The starting design is a 65-residue minibinder that lays helices 1 and 4 against a helical surface of its target, eukaryotic translation initiation factor 2 subunit 1 from Protostomia. All structures and binding effects here are computed predictions, not experimental findings.

Target: MVLSCRFYKEKYPEVEDVVMVNVRSIAEMGAYVHLLEYNNIEGMILLSELSRRRIRSINKLIRVGKTEPVVVIRVDKEKGYIDLSKRPEDVEKCTERYAKAKAVNSILRHVAELLHYDSDDQLEELYQKTAWHFEEKYKKQKASAYDFFKQSVL

Starting binder: MELSDEEYRGLFEYFVEIAGPEVFARFYRRSSGEERRRYARSPRAAVLGFVLFLVEYVREEERRQ

Folding the sequences together gives this model.
Amino acid sequence: MVLSCRFYKEKYPEVEDVVMVNVRSIAEMGAYVHLLEYNNIEGMILLSELSRRRIRSINKLIRVGKTEPVVVIRVDKEKGYIDLSKRPEDVEKCTERYAKAKAVNSILRHVAELLHYDSDDQLEELYQKTAWHFEEKYKKQKASAYDFFKQSVL
Amino acid sequence: MELSDEEYRGLFEYFVEIAGPEVFARFYRRSSGEERRRYARSPRAAVLGFVLFLVEYVREEERRQ
């Protein structure tokens, strides 16, 4: 049984986040994708965001099955709509972050297997007790150190 | 997905950094000589062993609180 969990504590990305997606289908208004870091929730790369000019071949920009970095331009949590834009300039930072997060996911799924977990909730609990727990603790320690500077400036 | 030994070593170092040196020291002290040799041969085994230890570490911390 293959367990799944999103890579981050947040269930949805924020506007202006660069996220990794897999292209599922191409439609007249754009491309439907899965957000790989967010448990394959659905989003859409808008056609207007693929090019500011007339596109001669959409297949040269977007291909079904291809993994692409994209920018989040709108999140509607009520309806579950995520609108995306393909911008080539932010690829490198996103690729590195994604590679790290995917490696963490791989290890945690293997640990879950060793612990005989059989539900997605157990894998999420594993994330909460390890990666998310210690990442949050680490962020707070770094933020506390920097706050000395902020307190002295204003 | 298959990772290189270098990538697994980096991942091990990541977990050590976020968990902190005291937590790592406890992991090291609880590891047998055989386990330590296995971890030296396999960064993948090292990161798996450490994450398994972190699960137990957090469970113990929660029981004390």
């Amino acid at each position: 049984m293959v367990l799944s969990c999103r890579f981050y504590k947040e269930k949805y990305p924020e506007v202006e986040d660069v996220v990794m997606v897999n292209v599922r289908s191409i439609a007249e208004m754009g491309a439907y994708v899965h957000l790989l870091e967010y448990n394959n929730i659905e989003g859409m790369i808008l056609l207007s965001e693929l090019s500011r000019r007339r596109i001669r071949s959409i297949n040269k920009l977007i291909r079904v099955g291809k993994t692409e970095p994209v920018v989040v331009i709108r999140v509607d949590k009520e309806k579950g709509y995520i609108d995306l834009s393909k911008r080539p300039e932010d690829v490198e930072k996103c690729t590195e972050r994604y590679a790290k997060a995917k490696a963490v996911n791989s290890i945690l799924r293997h640990v879950a297997e060793l612990l005989h977990y059989d539900s997605d909730d157990q894998l999420e609990e594993l994330y909460q007790k390890t990666a998310w727990h210690f990442e949050e603790k680490y962020k707070k320690q770094k933020a506390s150190a920097y706050d000395f500077f902020k307190q002295s400036v204003l | 997905m298959e990772l290189s030994d270098e990538e697994y070593r980096g991942l091990f170092e990541y977990f050590v950094e976020i968990a902190g040196p005291e937590v790592f020291a406890r992991f090291y002290r609880r590891s047998s000589g055989e386990e330590r040799r296995r971890y030296a041969r396999s960064p993948r085994a090292a990161v798996l062993g450490f994450v398994l230890f972190l699960v137990e570490y957090v469970r113990e911390e929660e029981r004390r609180q």

Each mutant is made from the baseline, the best design so far, and compared with it. Residues belong to the binder unless marked as the target's.

## Mutant 1

Before it goes on the order sheet, does R to E at position 59 hurt binding?

Result: No, it is predicted to help. On helix 4, R59 hydrogen-bonds to target Y117, whereas E59 forms a salt bridge with the positively charged target K129. E62 loses its own bridge to that lysine, and Y57 gains contact with target F134. This mutant becomes the baseline.

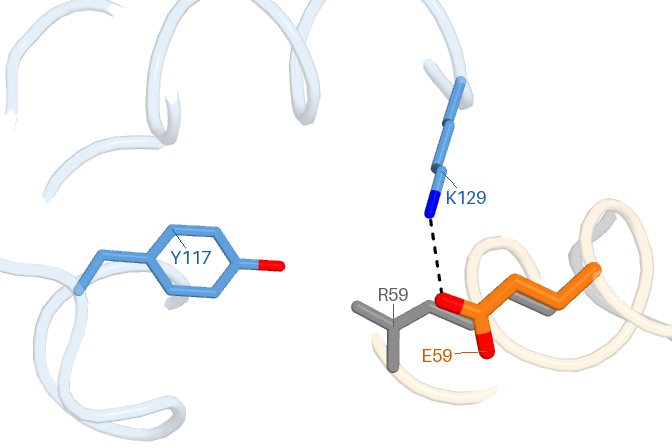
R to E at position 59, with the old side chain gray, the new one orange, and target Y117 and K129 blue. Only one of the repeated predictions is pictured each time, with dashes for its possible hydrogen bonds; a bond that most other predictions lack is treated as absent in the text.

## Mutant 2

How do F to H at position 15 and I to G at position 18 affect binding strength?

Result: Predicted strength falls sharply. In the baseline's helix 1, F15 grazes target V104 and A131, while I18 rests on target F134 and Y138. The mutant cannot be placed reliably. Both edits reduce hydrophobic surface, a plausible cause, but their effects cannot be separated.

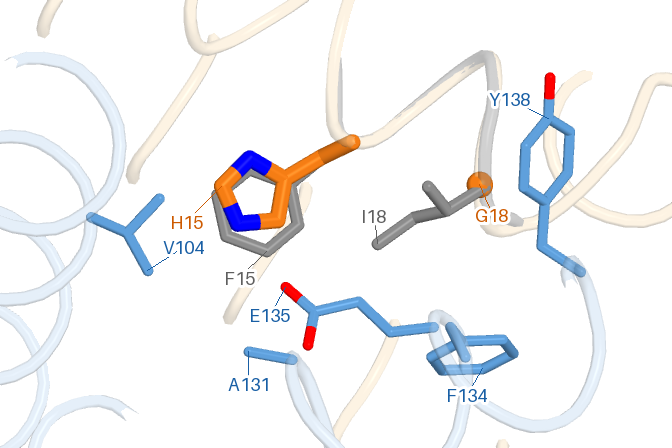
F to H at position 15 and I to G at position 18, overlaid on the baseline pose near target V104, F134 and Y138.

## Mutant 3

Can a mutant with A to M at position 19 out-bind the baseline?

Result: No, it is predicted to fall far short. A19, on helix 1, sets its methyl group against target F134. Methionine yields no dependable pose, which suggests there is little room for a longer side chain.

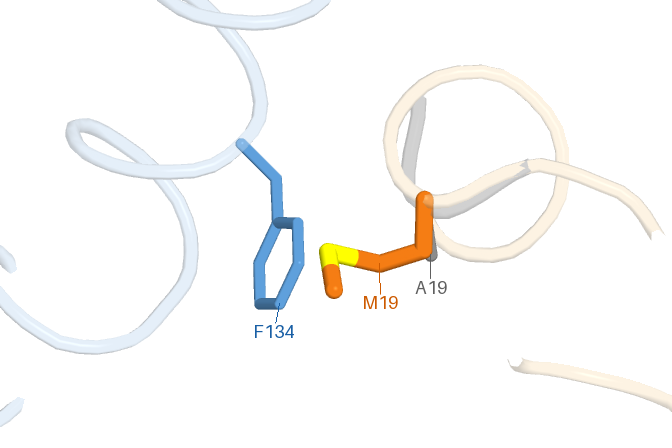
A to M at position 19, overlaid on the baseline pose beside target F134.

## Mutant 4

Would F to W at position 15 with E to L at position 59 hurt binding?

Result: Yes, predicted binding suffers badly, and the pose is uncertain. Tryptophan may crowd target V104 and A131, and leucine cannot keep the salt bridge to target K129. Either edit could be responsible.

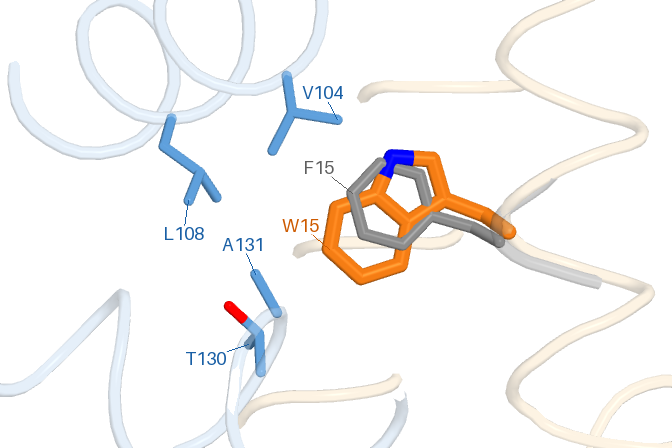
F to W at position 15, with target V104, L108, T130 and A131.

## Mutant 5

What is the impact of E to R at position 62?

Result: Computed binding strength is essentially unaffected. E62, on helix 4, has no stable target partner in the baseline, and R62 only brushes target K129, which may be why reversing the charge matters little. The edit is not kept.

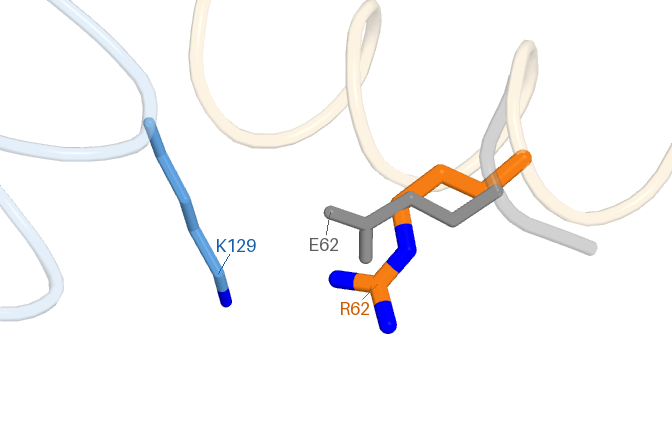
E to R at position 62, with target K129.

## Mutant 6

Can L to H at position 54 beat the baseline?

Result: No, modelled binding is far weaker. L54, on helix 4, lies against target F134, and the mutant finds no convincing pose. A polar ring is probably a poor substitute for leucine in this nonpolar contact.

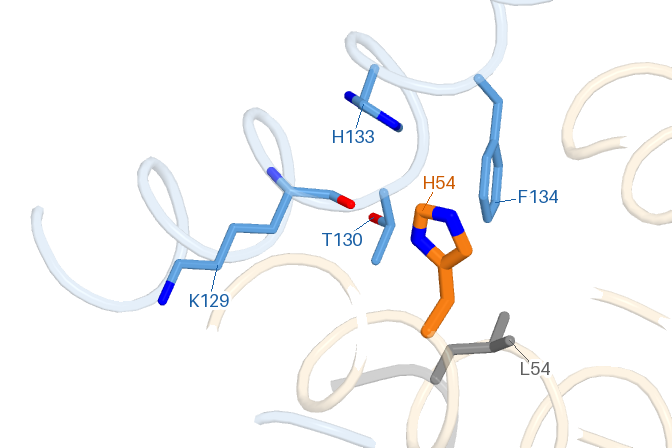
L to H at position 54, with target K129, T130, H133 and F134.

## Mutant 7

Is there any harm in ordering R to K at position 36 with F to M at position 50?

Result: Yes, binding is expected to suffer. Neither position 36 on helix 3 nor position 50 on helix 4 holds a consistent target contact, before or after. I18 gains contact with target E135, and R44 with target H110, so the contacts do not explain the decline.

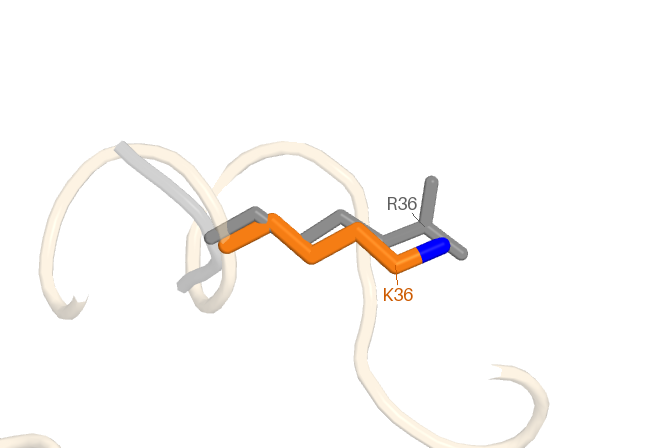
R to K at position 36, with no target residue close enough to draw.

## Mutant 8

What does A to F at position 19 do to binding strength?

Result: Predicted strength drops steeply. Alanine fits against target F134, but with phenylalanine the binder has no reliable placement. As with methionine, the extra bulk probably does not fit, however hydrophobic it is.

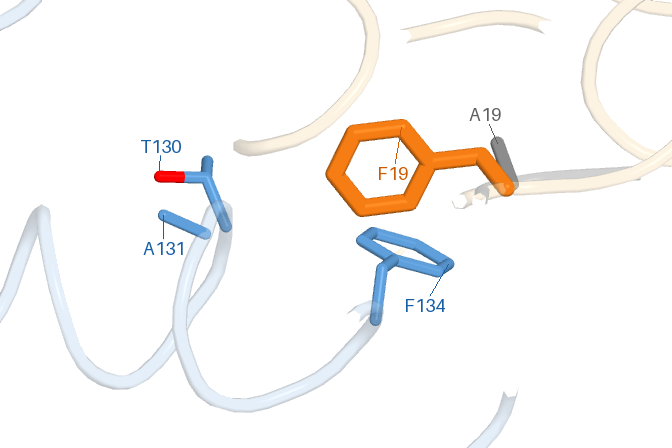
A to F at position 19, overlaid on the baseline pose near target T130, A131 and F134.

## Mutant 9

Can F to M at position 15 give tighter binding than the baseline?

Result: No, it falls far short in the prediction, with no trustworthy pose. The light contact of F15 with target V104 and A131 hardly explains so large a loss. Its ring may help hold the binder in shape.

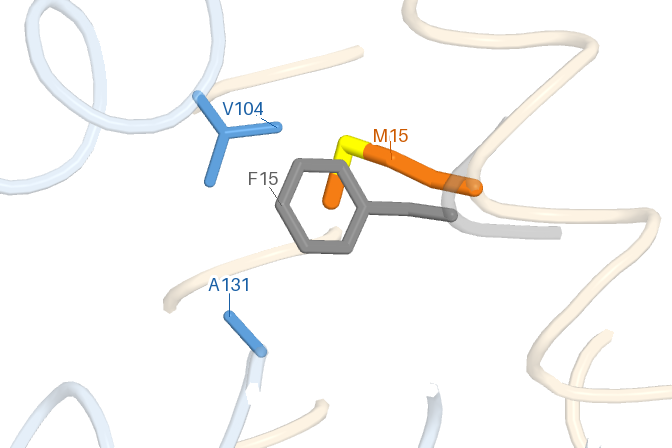
F to M at position 15, with target V104 and A131.

## Mutant 10

Do Y to W at position 8 and I to Y at position 18 hurt binding?

Result: Yes, modelled binding suffers greatly. In the baseline, Y8 on helix 1 meets target I107, and I18 meets target F134 and Y138. The mutant's pose is unresolved. Either larger side chain might crowd the interface.

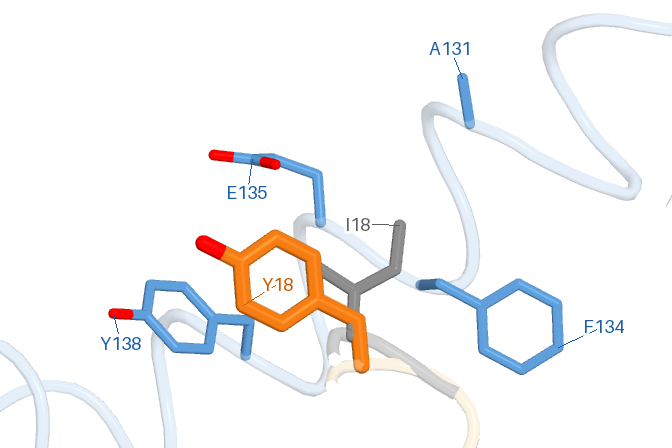
I to Y at position 18, with target A131, F134, E135 and Y138.

## Mutant 11

How does binding respond to F to Y at position 15 with I to L at position 18?

Result: Its computed strength decreases greatly. Y15 presses on target V104, and L18 adds target E135 to isoleucine's contacts. However, L11 loses target I107, and Y14 loses target V104 and E135. Together the edits may shift helix 1, so that local gains cost contacts elsewhere.

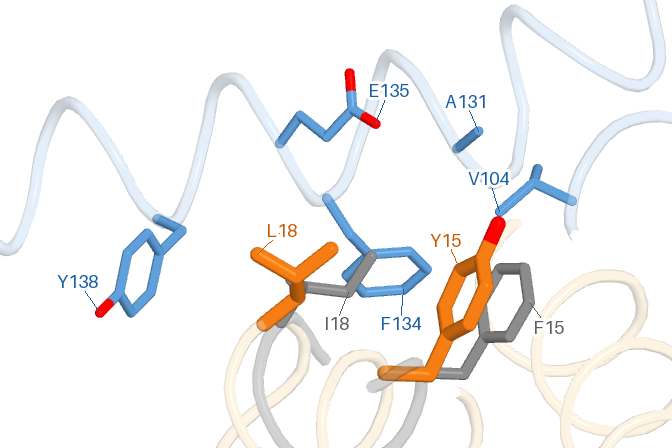
F to Y at position 15 and I to L at position 18, with target V104, F134, E135 and Y138.

## Mutant 12

Can a mutant with L to K at position 54 out-bind the baseline?

Result: No, it is predicted to trail far behind, and no clear pose emerges. Lysine brings a charge to where leucine covers target F134. As with histidine, burying a polar group is probably costly.

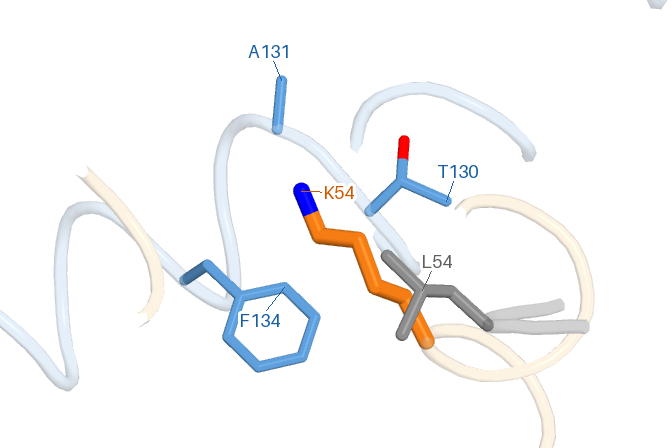
L to K at position 54, with target T130, A131 and F134.

## Mutant 13

Before they are ordered, do E to D at position 17 and A to Y at position 19 hurt binding?

Result: Yes, predicted binding suffers severely. E17, on helix 1, touches and hydrogen-bonds to target Y138, and A19 adjoins target F134. The mutant has no credible pose. The other bulky replacements at position 19 make tyrosine a suspect, though the shorter aspartate may contribute.

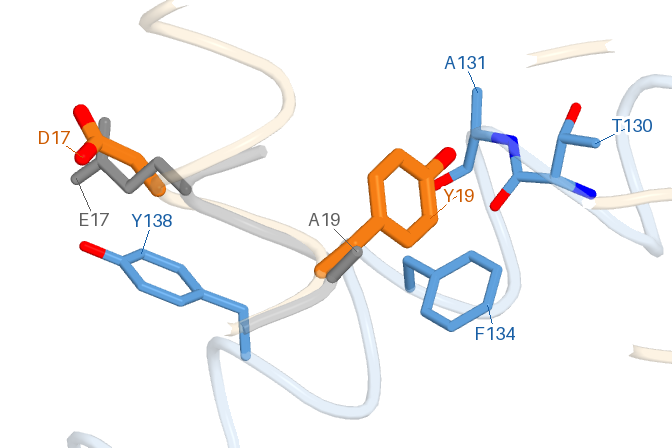
E to D at position 17 and A to Y at position 19, overlaid on the baseline pose near target F134 and Y138.

## Mutant 14

What is the effect of I to V at position 18?

Result: Modelled binding strength falls sharply. Valine still meets target F134 and Y138, and R44 gains contact with target H110, so the contacts alone do not account for the loss. With one carbon fewer, valine may fit those rings less snugly.

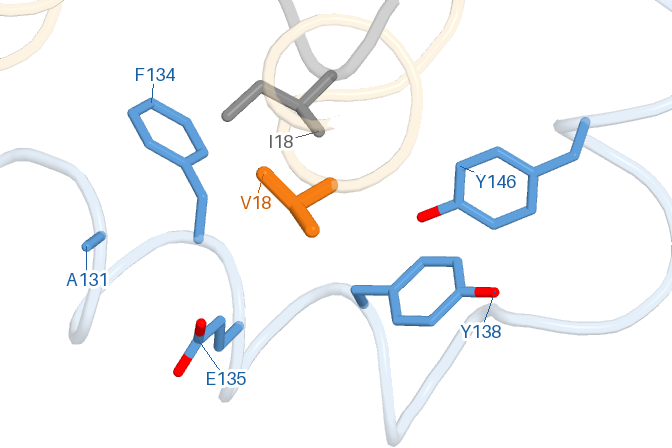
I to V at position 18, with target F134, E135 and Y138.

## Mutant 15

Can L to G at position 48 outdo the baseline?

Result: No, expected binding is much weaker. L48, on helix 4, covers target I107, H110 and L114, while glycine only skims target I107 and V111. Removing the side chain sacrifices hydrophobic packing and may also loosen the helix.

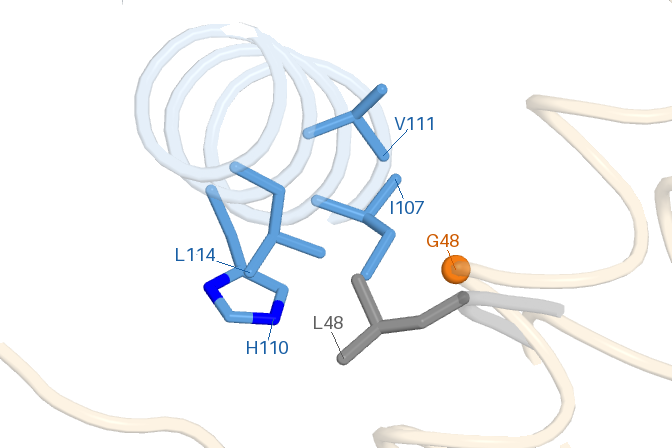
L to G at position 48, with target I107, H110, V111 and L114.

## Mutant 16

Would F to V at position 15 harm binding?

Result: Yes, the predicted damage is large. F15 lightly touches target V104 and A131, and valine leaves the binder without a settled pose. As with methionine, being hydrophobic seems insufficient without phenylalanine's shape.

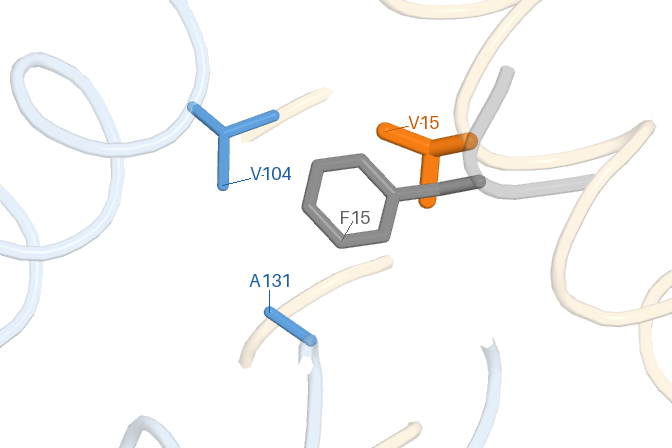
F to V at position 15, with target V104 and A131.

## Mutant 17

How does E to R at position 17 change binding strength?

Result: Predicted strength increases. Arginine stays against target Y138 but loses the hydrogen bond and sits near the like-charged target K100. I18 gains target E135, while L48 loses target L114. These contacts do not clearly explain the gain, although arginine's flat, positive end may suit the tyrosine ring. This mutant becomes the baseline.

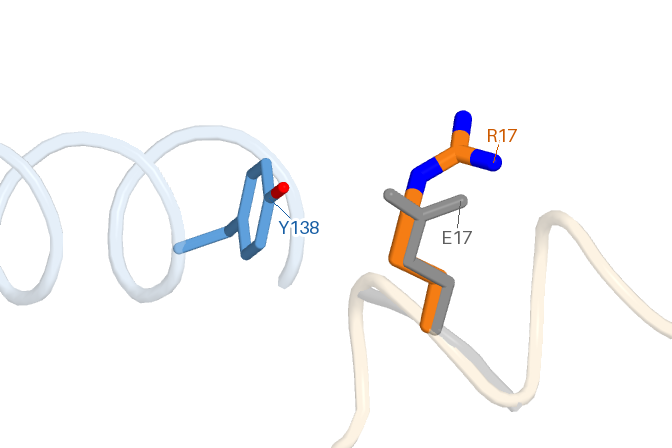
E to R at position 17, with target Y138.

## Mutant 18

Can R to K at position 44 with L to V at position 48 beat the baseline?

Result: Yes, the pair is predicted to bind better. On helix 4, K44 leans on target H110, to which R44 hydrogen-bonds. V48 keeps target I107 but gives up target H110, and V58 gains target H133. The helix may seat better, though neither edit can be credited alone. Both carry forward.

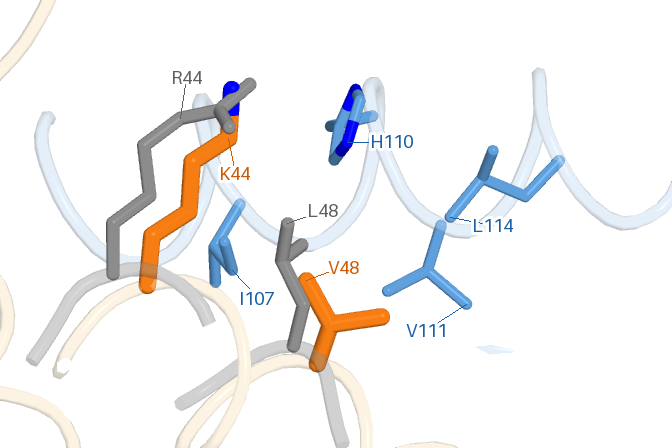
R to K at position 44 and L to V at position 48, with target I107, H110, V111 and L114.

## Mutant 19

Before it joins the order sheet, does E to Q at position 59 hurt binding?

Result: Yes, computed binding suffers. Glutamine still lies against target K129 but loses the salt bridge. Since the two side chains are similar in size, the negative charge appears to be what matters. The baseline keeps E59.

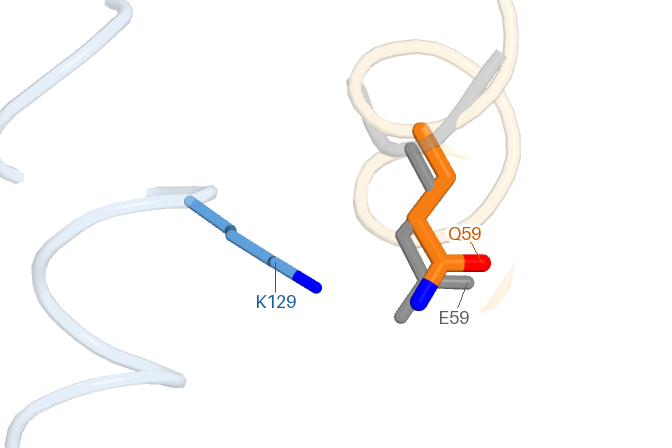
E to Q at position 59, with target K129.

## What the target wants

The best design carries R to E at position 59, E to R at position 17, R to K at position 44 and L to V at position 48. It is predicted to bind far better than the start, and its interface is modelled with confidence.

Best binder: MELSDEEYRGLFEYFVRIAGPEVFARFYRRSSGEERRRYARSPKAAVVGFVLFLVEYVEEEERRQ

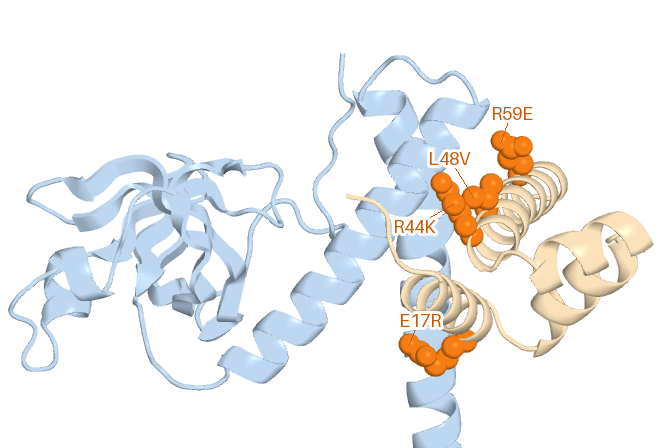
The whole final complex, with the target pale blue, the binder pale orange, and side chains that differ from the start as orange spheres.

The predictions favor a closely fitted hydrophobic face. L3, Y8, L11, F15, V47, V48, V51 and L52 cover the patch formed by target A103, V104, I107, V111 and L115. I18, A19, L54, Y57 and V58 surround target F134, and Y14 hydrogen-bonds to target E135.

Among the side chains tried, they favor phenylalanine at position 15, isoleucine at 18, a small alanine at 19 and a nonpolar leucine at 54. They also favor a negative charge at 59 facing target K129, arginine at 17 beside target Y138, and lysine at 44 together with valine at 48. The edits to avoid, by these predictions, are added bulk at 19, polar groups at 54, glycine at 48, loss of the charge at 59, and even conservative-looking replacements of F15 or I18.